An antibody Fv against a bacterial HxlR-family transcriptional regulator

The binder covers a largely helical surface of this HxlR-family regulator, where aromatic side chains and prolines lie among charged and polar groups.

Target sequence: MKPTSKTNKENLKPCPRTLCPVATTLELISGKWKGIILYHLFTGDKRFSELKTLIEGVTHRSLTLQLRELEADGLITRTVFPVIPPHVEYALSPLGRTMEPIINAMYDWGVAYNTRQVDNMPTVQGNQ

Starting heavy (VH) and light (VL) chains: VH: QVQLQQPGAELVKPGASVKLSCKASGYDFTFDAMHWVKQRPGRGLEWIGRIFTYLGYAKYNEKFKSKATLTVDKPSSTAYMQLSSLTSEDSAVYYCARTDILSPTYFDYWGQGTTVTVSS VL: QAVVTQESALTTSPGETVTLTCRSSTGALANDQAVNWVQEKPDHLFTGLIGGTSNRLPGVPARFSGSLIGNKAALTITGAQTEDEAIYFCALYPHFIWVFGGGTKLTVL

Modelled complex:
């Protein structure tokens, strides 16, 4: 579906419900693990098992699914090296690398939020 | 060819501010991460911070968060670092260095550095 | 919090293989850190050598290689040359913050 007419596009609300740029970003990195996967790929290419070790609590199925979605959205690449046994690595695509400031901002906001929650928690602390 | 051009020296008085420039040429500045690094004799390199040029989003080493402000001017392909409330501890050589976020390289090109001298 | 540790100085001879190391105070580098290596020659001449732990940057001589050895990152110069006399810094990227090591002065005699 094309955007609305030129007049509507030029003077529309910056965040219409179905075409909001915030929604665009959220759909690319939504899900429990996609942001965390991207976070770990900024420090280098990783094998599936390395990502699974780095991301506490992720299941094999969830990691597989979200890696496939990231690849389908063009944010990562999957390379199969023709050796025996087969060697598979995941890497950020050029597009995926442009997400770094977004993931960085999410990390920074989360640190600030968690710090405030710890400072305001009673003596019995929940999981953080 | 990629070049990062910095002025050679700045002489400034204590308590003043200085704005250092780093002019990029030979590539598309749009998708860049420009870093600033401080060097004093015998103290190695200290990373001050980095700015992503396409968003103007900056991240700072906590040590420098109240000292430095990073900005970019995309039309002139120039990154800036302003240092405020200068003291003798700020006398150093300051480098800009880039990481091209569209390819998997880190710190591939460096400026020649600007020597900042803070004296009365 | 991370402290990045490098040998302060190493001496080698032309034609020899020398390995410089880079270690983080927060543990092994194998799974979680990209390591960048940078060369400083006289008159503040900085040149990038290695990014992403092992990726040689364009124009960097093939004698330079990066790797992980045990808990450390390593820069290996295979067949050192007199022009390789320089200071070598490694850098780590913990949690979106770059941290440089103290630098290794390599002397080639």
């Amino acid at each position: 579906m094309k955007p609305t007419s030129k007049t509507n596009k030029e003077n529309l609300k910056p965040c219409p419900r179905t075409l909001c740029p915030v929604a665009t970003t959220l759909e690319l990195i939504s899900g429990k693990w996609k942001g965390i996967i991207l976070y770990h790929l900024f420090t280098g290419d990783k094998r599936f098992s390395e990502l699974k070790t780095l991301i506490e609590g992720v299941t094999h199925r969830s990691l597989t699914l979200q890696l496939r979605e990231l690849e389908a959205d063009g944010l990562i690449t999957r390379t199969v090296f023709p050796v025996i046994p087969p060697h598979v690595e995941y890497a950020l695509s050029p597009l995926g690398r442009t997400m770094e400031p977004i993931i960085n901002a999410m990390y920074d906001w989360g640190v600030a939020y968690n710090t405030r929650q710890v400072d305001n928690m009673p003596t019995v602390q929940g999981n953080q | 060819q990629v070049q990062l051009q910095q002025p050679g020296a700045e002489l400034v008085k204590p308590g003043a501010s200085v704005k250092l420039s780093c002019k990029a040429s030979g590539y598309d500045f749009t998708f860049d991460a420009m870093h600033w690094v401080k060097q004093r004799p015998g103290r190695g390199l200290e990373w001050i911070g980095r700015i992503f040029t396409y968003l103007g989003y900056a991240k700072y080493n906590e040590k420098f968060k109240s000292k430095a402000t990073l900005t970019v001017d995309k039309p002139s392909s120039t990154a800036y670092m302003q240092l405020s409330s200068l003291t003798s501890e700020d006398s150093a050589v300051y480098y800009c260095a880039r990481t091209d976020i569209l390819s998997p390289t880190y710190f591939d090109y460096w400026g020649q550095g600007t020597t900042v001298t803070v004296s009365s | 919090q991370a402290v990045v540790t490098q040998e302060s100085a190493l001496t080698t001879s032309p034609g020899e293989t020398v390995t410089l190391t880079c270690r983080s105070s927060t543990g092994a580098l194998a799974n979680d850190q990209a390591v960048n290596w940078v060369q400083e020659k006289p008159d503040h001449l900085f040149t990038g050598l290695i990014g992403g732990t092992s990726n040689r940057l364009p124009g960097v001589p093939a004698r330079f290689s990066g790797s992980l050895i045990g808990n450390k990152a390593a820069l290996t110069i295979t067949g050192a040359q007199t022009e390789d006399e320089a200071i070598y810094f490694c850098a780590l990227y913990p949690h979106f913050i770059w941290v440089f090591g103290g630098g290794t002065k390599l002397t080639v005699l």

Numbering runs sequentially along each chain, not by an antibody scheme. The heavy chain lies along the target from Pro94 to Asp108, while the light chain reaches target Tyr39, Thr43, Glu100 and Tyr107. All structures and binding changes here are computed predictions, not measurements.

1. Assume light Phe96→Tyr is introduced in CDR-L3. Is binding predicted to drop? Yes, sharply. The phenylalanine nestles among target Tyr39, Glu100, Ile103, Asn104 and Tyr107, whereas the variant has no reliable pose. The site may lack room for an added hydroxyl. The starting design remains the current lead.

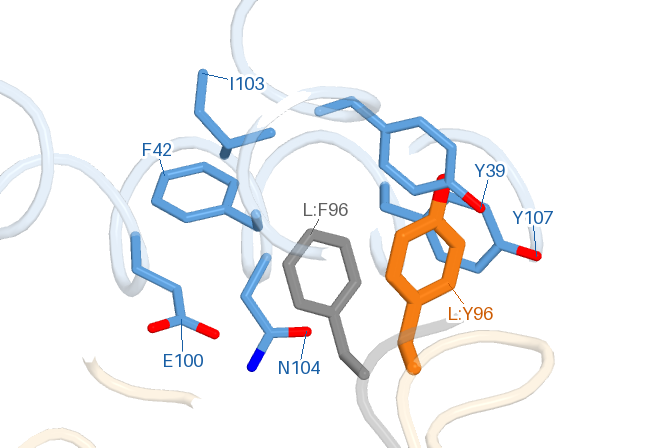
Light Phe96→Tyr overlaid on the earlier pose near target Tyr39, Ile103 and Tyr107, with the old side chain gray, the new orange and target residues blue. Here and below, any dashes link polar atoms that lie close in one sampled model; the text counts only contacts that most of the models share.

2. What happens if we go with heavy Leu55→Arg and Tyr57→Trp plus light Asn31→Thr and Ala34→Ser? Predicted binding gets much weaker. Heavy Leu55 and Tyr57, in CDR-H2, cover target Pro101, with the tyrosine also hydrogen-bonding to Asp108. In CDR-L1, Ala34 meets target Thr43 and Asn31 is peripheral. The variant cannot be placed confidently, and no single change can be blamed.

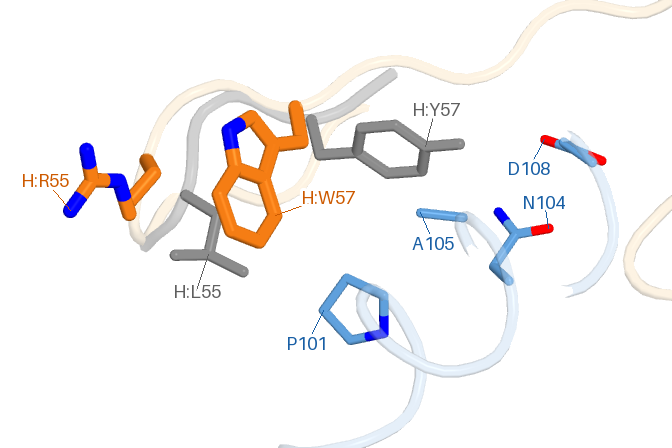
Heavy Tyr57→Trp and Leu55→Arg overlaid on the earlier pose, with target Pro101, Asn104 and Asp108.

3. What should we expect heavy Asp100→Pro to do to binding? Probably nothing. Neither residue at this CDR-H3 position makes steady contact with the target, which may explain the tolerance. The change is not kept.

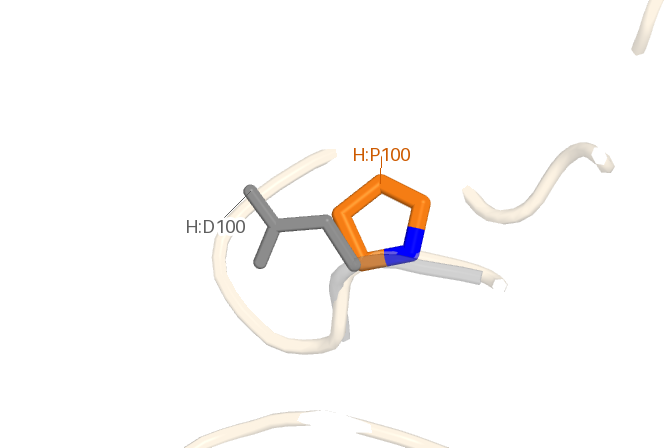
Heavy Asp100→Pro, with no target residue near enough to draw.

4. How does heavy Ile101→Val affect complex formation? It is predicted to favor it. The CDR-H3 isoleucine only grazes target Arg97, Thr98 and Glu100, while valine settles against Thr98. The shorter branched side chain seems to fit the helix more closely. This becomes the current lead.

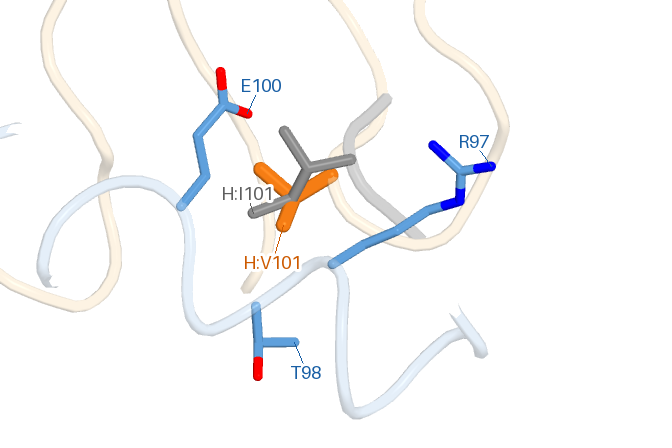
Heavy Ile101→Val beside target Arg97, Thr98 and Glu100.

5. How is predicted binding affected by heavy Thr99→Ser with light Pro94→Gly? Very positively. Neither old residue holds a steady contact, nor does the serine, and the glycine just brushes target Thr43. Elsewhere, heavy Val101 gains packing on target Arg97. Light Asn31 packs on target Leu54 and replaces light Asp32 in a backbone hydrogen bond to Thr43, while light Tyr93 loses its packing on target Glu100. Smaller residues may let the CDR3 loops resettle, though neither change is tested alone. Both join the current lead.

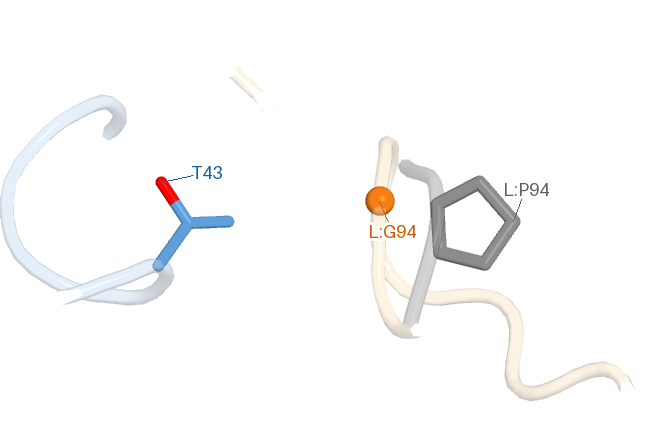
Light Pro94→Gly near target Thr43.

6. What is the net effect of altering the current lead by light Tyr93→Arg? A large predicted loss in binding. In CDR-L3, the tyrosine's hydrogen bond to target Glu100 becomes a salt bridge, and light Asp32 takes over from Asn31 against target Leu54. The charge pairing looks attractive, but a flexible arginine may fill this space less well than a rigid ring.

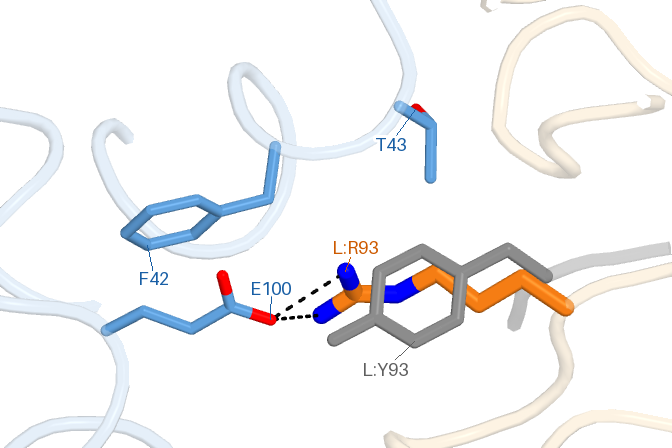
Light Tyr93→Arg with target Phe42, Thr43 and Glu100.

7. Suppose heavy Leu55→Asn, Val101→Trp, Leu102→Phe and Tyr106→Met are introduced. Is binding predicted to fall? Yes, steeply. Asn55 nearly loses the leucine's hold on target Pro101, and Met106 loses the tyrosine's faint contacts. Trp101 trades target Arg97 for Pro101, and Phe102 adds Thr98 to its contact with Pro94. Meanwhile, heavy Tyr54 and Tyr57 stop packing on target Thr98 and Pro101, respectively. Bulkier CDR-H3 rings may crowd out CDR-H2, but the changes cannot be separated.

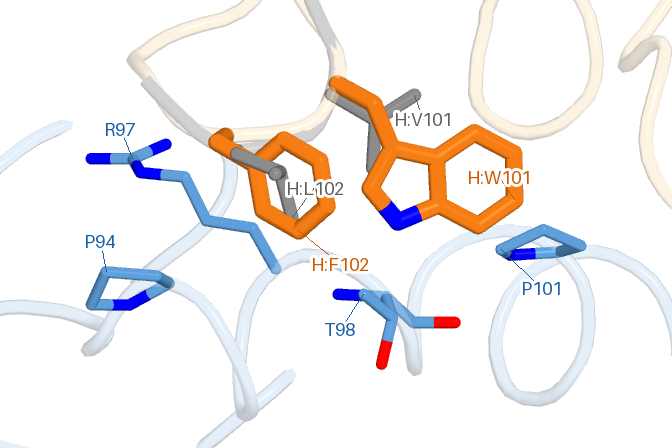
Heavy Val101→Trp and Leu102→Phe with target Pro94, Arg97, Thr98 and Pro101.

8. What happens if we choose light Tyr93→Phe? Predicted binding gets weaker. The ring rests on target Phe42 and Thr43, but without a hydroxyl it cannot hydrogen-bond to Glu100. The loss is smaller than with arginine, suggesting that both ring and hydroxyl matter.

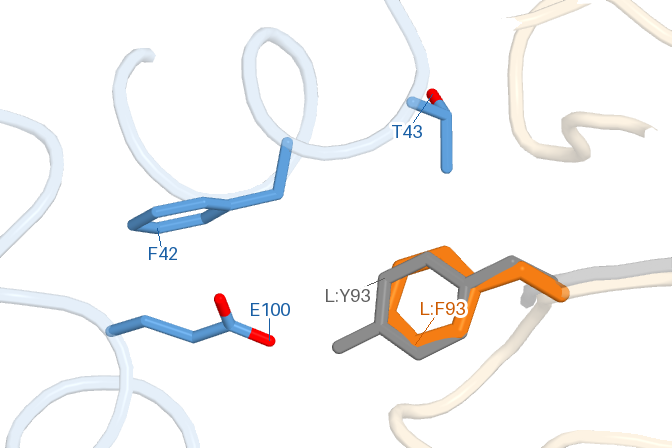
Light Tyr93→Phe with target Phe42, Thr43 and Glu100.

9. What would light Tyr93→Glu be expected to do to binding? Probably weaken it greatly. The bond to target Glu100 disappears and the glutamate hardly reaches Thr43. Light Asp32 gains a hydrogen bond to target His40, but light Asn31 leaves Leu54. Losing the ring and placing an acid near another acid probably both hurt.

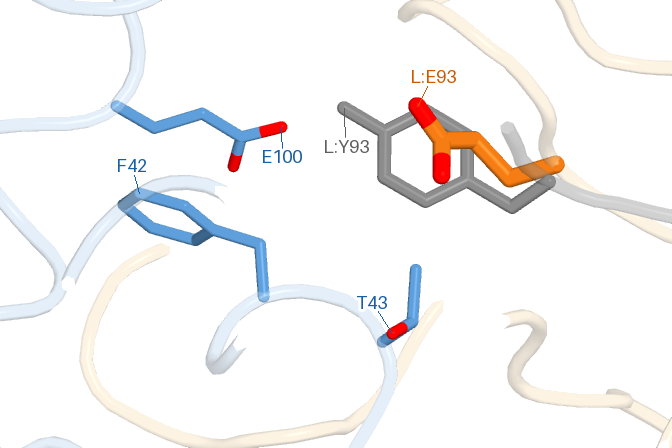
Light Tyr93→Glu with target Phe42, Thr43 and Glu100.

10. What does heavy Ser103→Lys mean for complex formation? It is predicted to leave it about the same. Both residues merely skim target Arg97 from CDR-H3, so the added charge probably stays in solvent. The current lead keeps its serine.

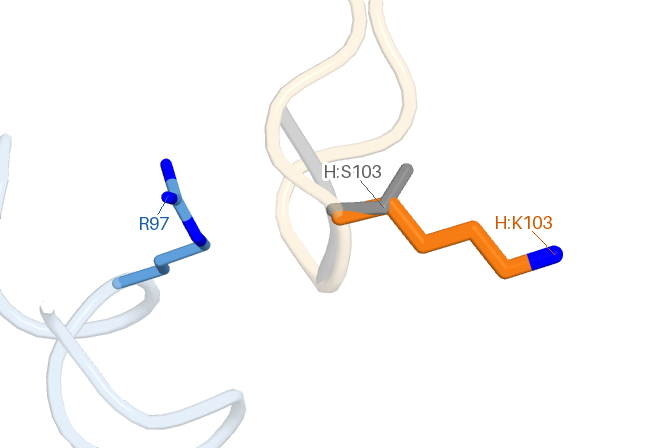
Heavy Ser103→Lys near target Arg97.

11. How is predicted binding affected by heavy Leu55→Glu? Very negatively. Leucine lies against the nonpolar ring of target Pro101, while the glutamate variant yields no dependable pose. A carboxylate is probably a poor cover for that ring.

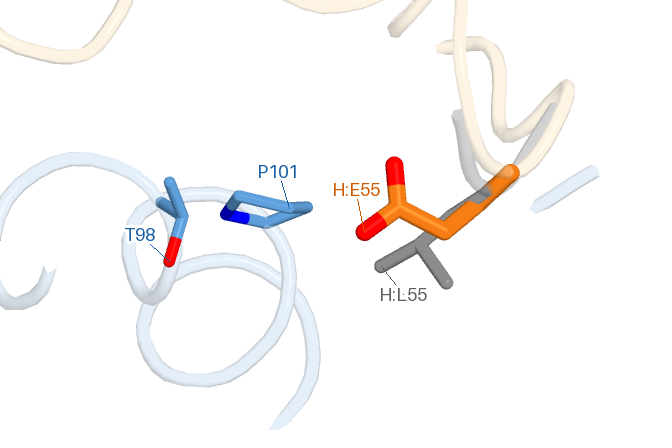
Heavy Leu55→Glu overlaid on the earlier pose, with target Thr98 and Pro101.

12. What is the net effect of heavy Tyr57→Lys and Lys59→Tyr with light Ala34→Gly and Tyr93→Gln? A predicted loss in binding. Lys57 has no steady contact. Tyr59 takes over the packing on target Pro101, Asn104 and Ala105, but both links to Asp108 vanish. Light Gly34 loosens from target Thr43, and Gln93 bonds to the backbone of Phe42 instead of to Glu100, which now pairs with heavy Arg50. The new contacts apparently fail to repay the old, with no single culprit identifiable.

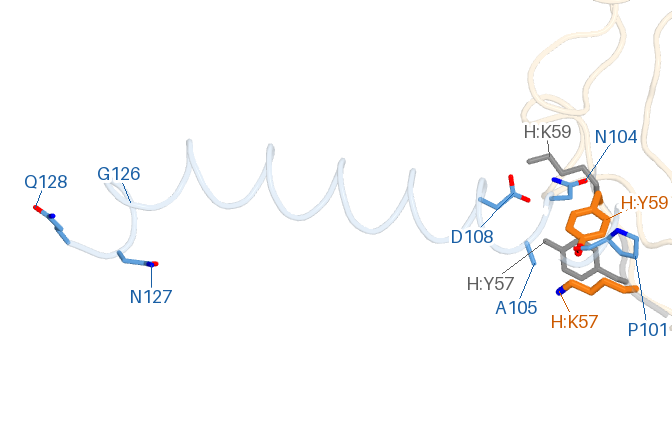
Heavy Lys59→Tyr and Tyr57→Lys with target Pro101, Asn104, Ala105 and Asp108.

13. Assume heavy Tyr54→His and Pro104→Lys are introduced with light Ala34→Gly and Trp98→Tyr. Is binding predicted to drop? No, it is predicted to rise. His54 preserves the tyrosine's packing on target Thr98 and Pro101 and its hydrogen bond to the Thr98 backbone. Lys104 still lies against target Arg97 and adds a salt bridge to Asp45. Light Gly34 eases off target Thr43, and light position 98 stays clear of the target. Elsewhere, heavy Val101 gains a backbone hydrogen bond to target Arg97, light Tyr93 packs on Phe42, and light Asn31 trades its Thr43 bond for packing on Glu50. The salt bridge plausibly helps, but credit belongs to the set, which enters the current lead.

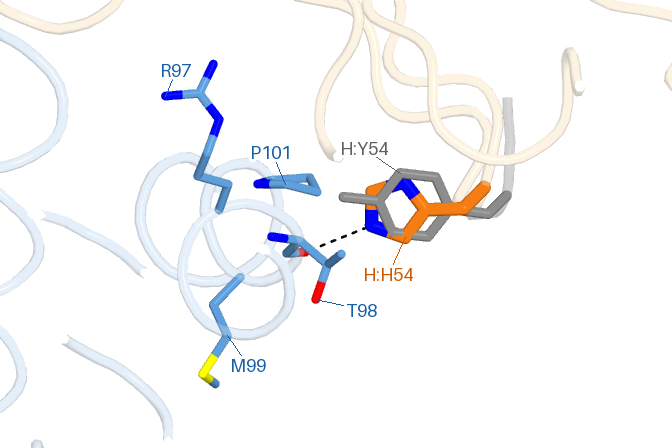
Heavy Tyr54→His with target Arg97, Thr98 and Pro101.

14. What happens if we go with heavy Asp100→Glu? Predicted binding is roughly unchanged. The aspartate now grazes target Arg97, and glutamate has no steady contact. As with proline, the position seems to matter little, and the aspartate stays.

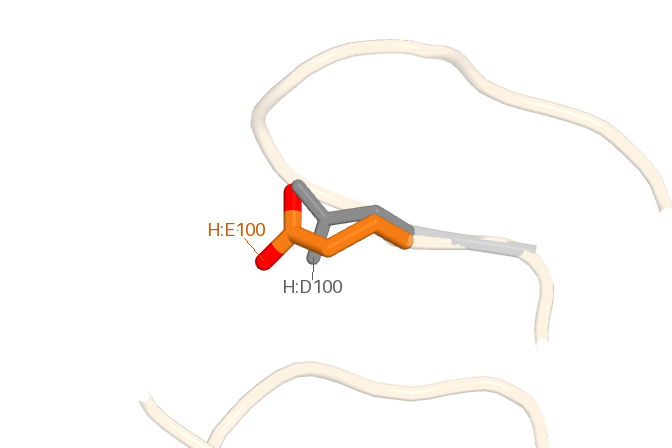
Heavy Asp100→Glu, with no target residue close enough to show.

15. What should we expect from heavy Tyr57→Asn and Leu102→Gly with light Gln33→His and Gly34→Arg? Probably much weaker binding. Asn57 hydrogen-bonds to the backbone of target Pro101 but gives up the tyrosine's packing and its Asp108 bond. Gly102 loses the leucine's grip on target Pro94. Light His33 stays marginal, while Arg34 reaches target Phe42 and Thr43. Heavy Val101 loses its bond to target Arg97, and heavy Lys104 comes close to that like charge. Lost packing is a likely contributor, though no change is isolated.

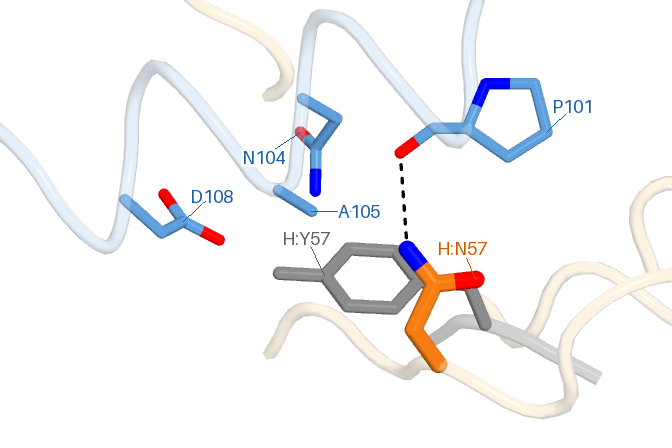
Heavy Tyr57→Asn with target Pro101, Asn104, Ala105 and Asp108.

16. How does complex formation fare with heavy Leu55→Ile and light Asp32→Ser, Tyr93→Asp and Phe96→Ile? It is predicted to be strongly disfavored. No trustworthy pose emerges. Light Asp32 is peripheral, but the other changes reshape the contact with target Pro101, remove both CDR-L3 rings from around target Glu100 and bring an acid near it. Any of these could contribute.

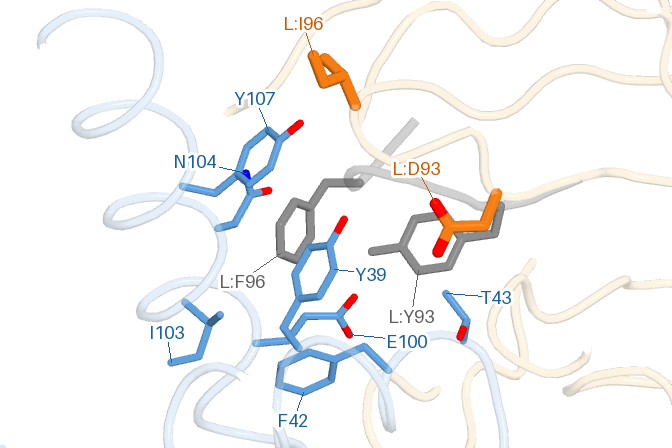
Light Phe96→Ile and Tyr93→Asp overlaid on the earlier pose, with target Tyr39, Phe42, Glu100 and Tyr107.

The best overall is design 13, with a confidently modelled interface and far better predicted binding than the start. It carries heavy Tyr54→His, Thr99→Ser, Ile101→Val and Pro104→Lys, and light Ala34→Gly, Pro94→Gly and Trp98→Tyr.

Final sequences: VH: QVQLQQPGAELVKPGASVKLSCKASGYDFTFDAMHWVKQRPGRGLEWIGRIFTHLGYAKYNEKFKSKATLTVDKPSSTAYMQLSSLTSEDSAVYYCARSDVLSKTYFDYWGQGTTVTVSS VL: QAVVTQESALTTSPGETVTLTCRSSTGALANDQGVNWVQEKPDHLFTGLIGGTSNRLPGVPARFSGSLIGNKAALTITGAQTEDEAIYFCALYGHFIYVFGGGTKLTVL

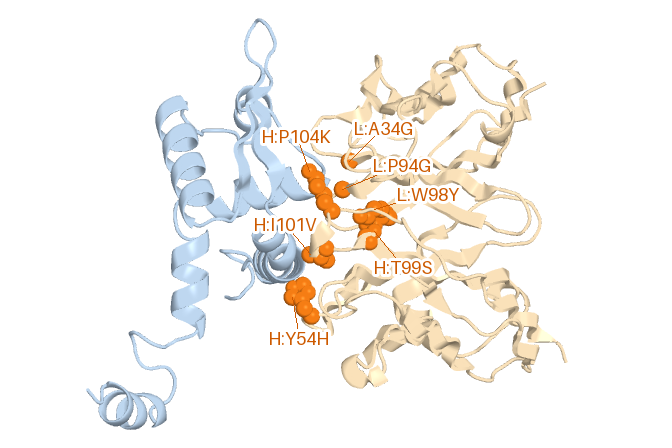
The whole final complex, with the target pale blue, the binder pale orange and side chains that differ from the start as orange spheres.

What does this target want from a binder? The predictions favor nonpolar and aromatic cover along its Arg97–Asp108 stretch, with well-placed polar partners. On the light chain, that means phenylalanine at 96 and tyrosine at 93, whose hydroxyl reaches target Glu100. Light His95, never varied, bonds to target Tyr39 and Tyr107. On the heavy chain, they favor leucine at 55 over target Pro101 and a compact valine at 101 against Arg97 and Thr98.

Evidence from combined changes also supports heavy Tyr57 and Lys59 facing target Asp108, heavy Leu102 on target Pro94, heavy Lys104 near target Asp45, and small residues at heavy 99 and light 94. Heavy 100 and 103 appear tolerant but offer little. The predictions argue against either charge at light 93, an acid at heavy 55, a hydroxyl on light Phe96 and, less certainly, bulky rings at heavy 101 and 102.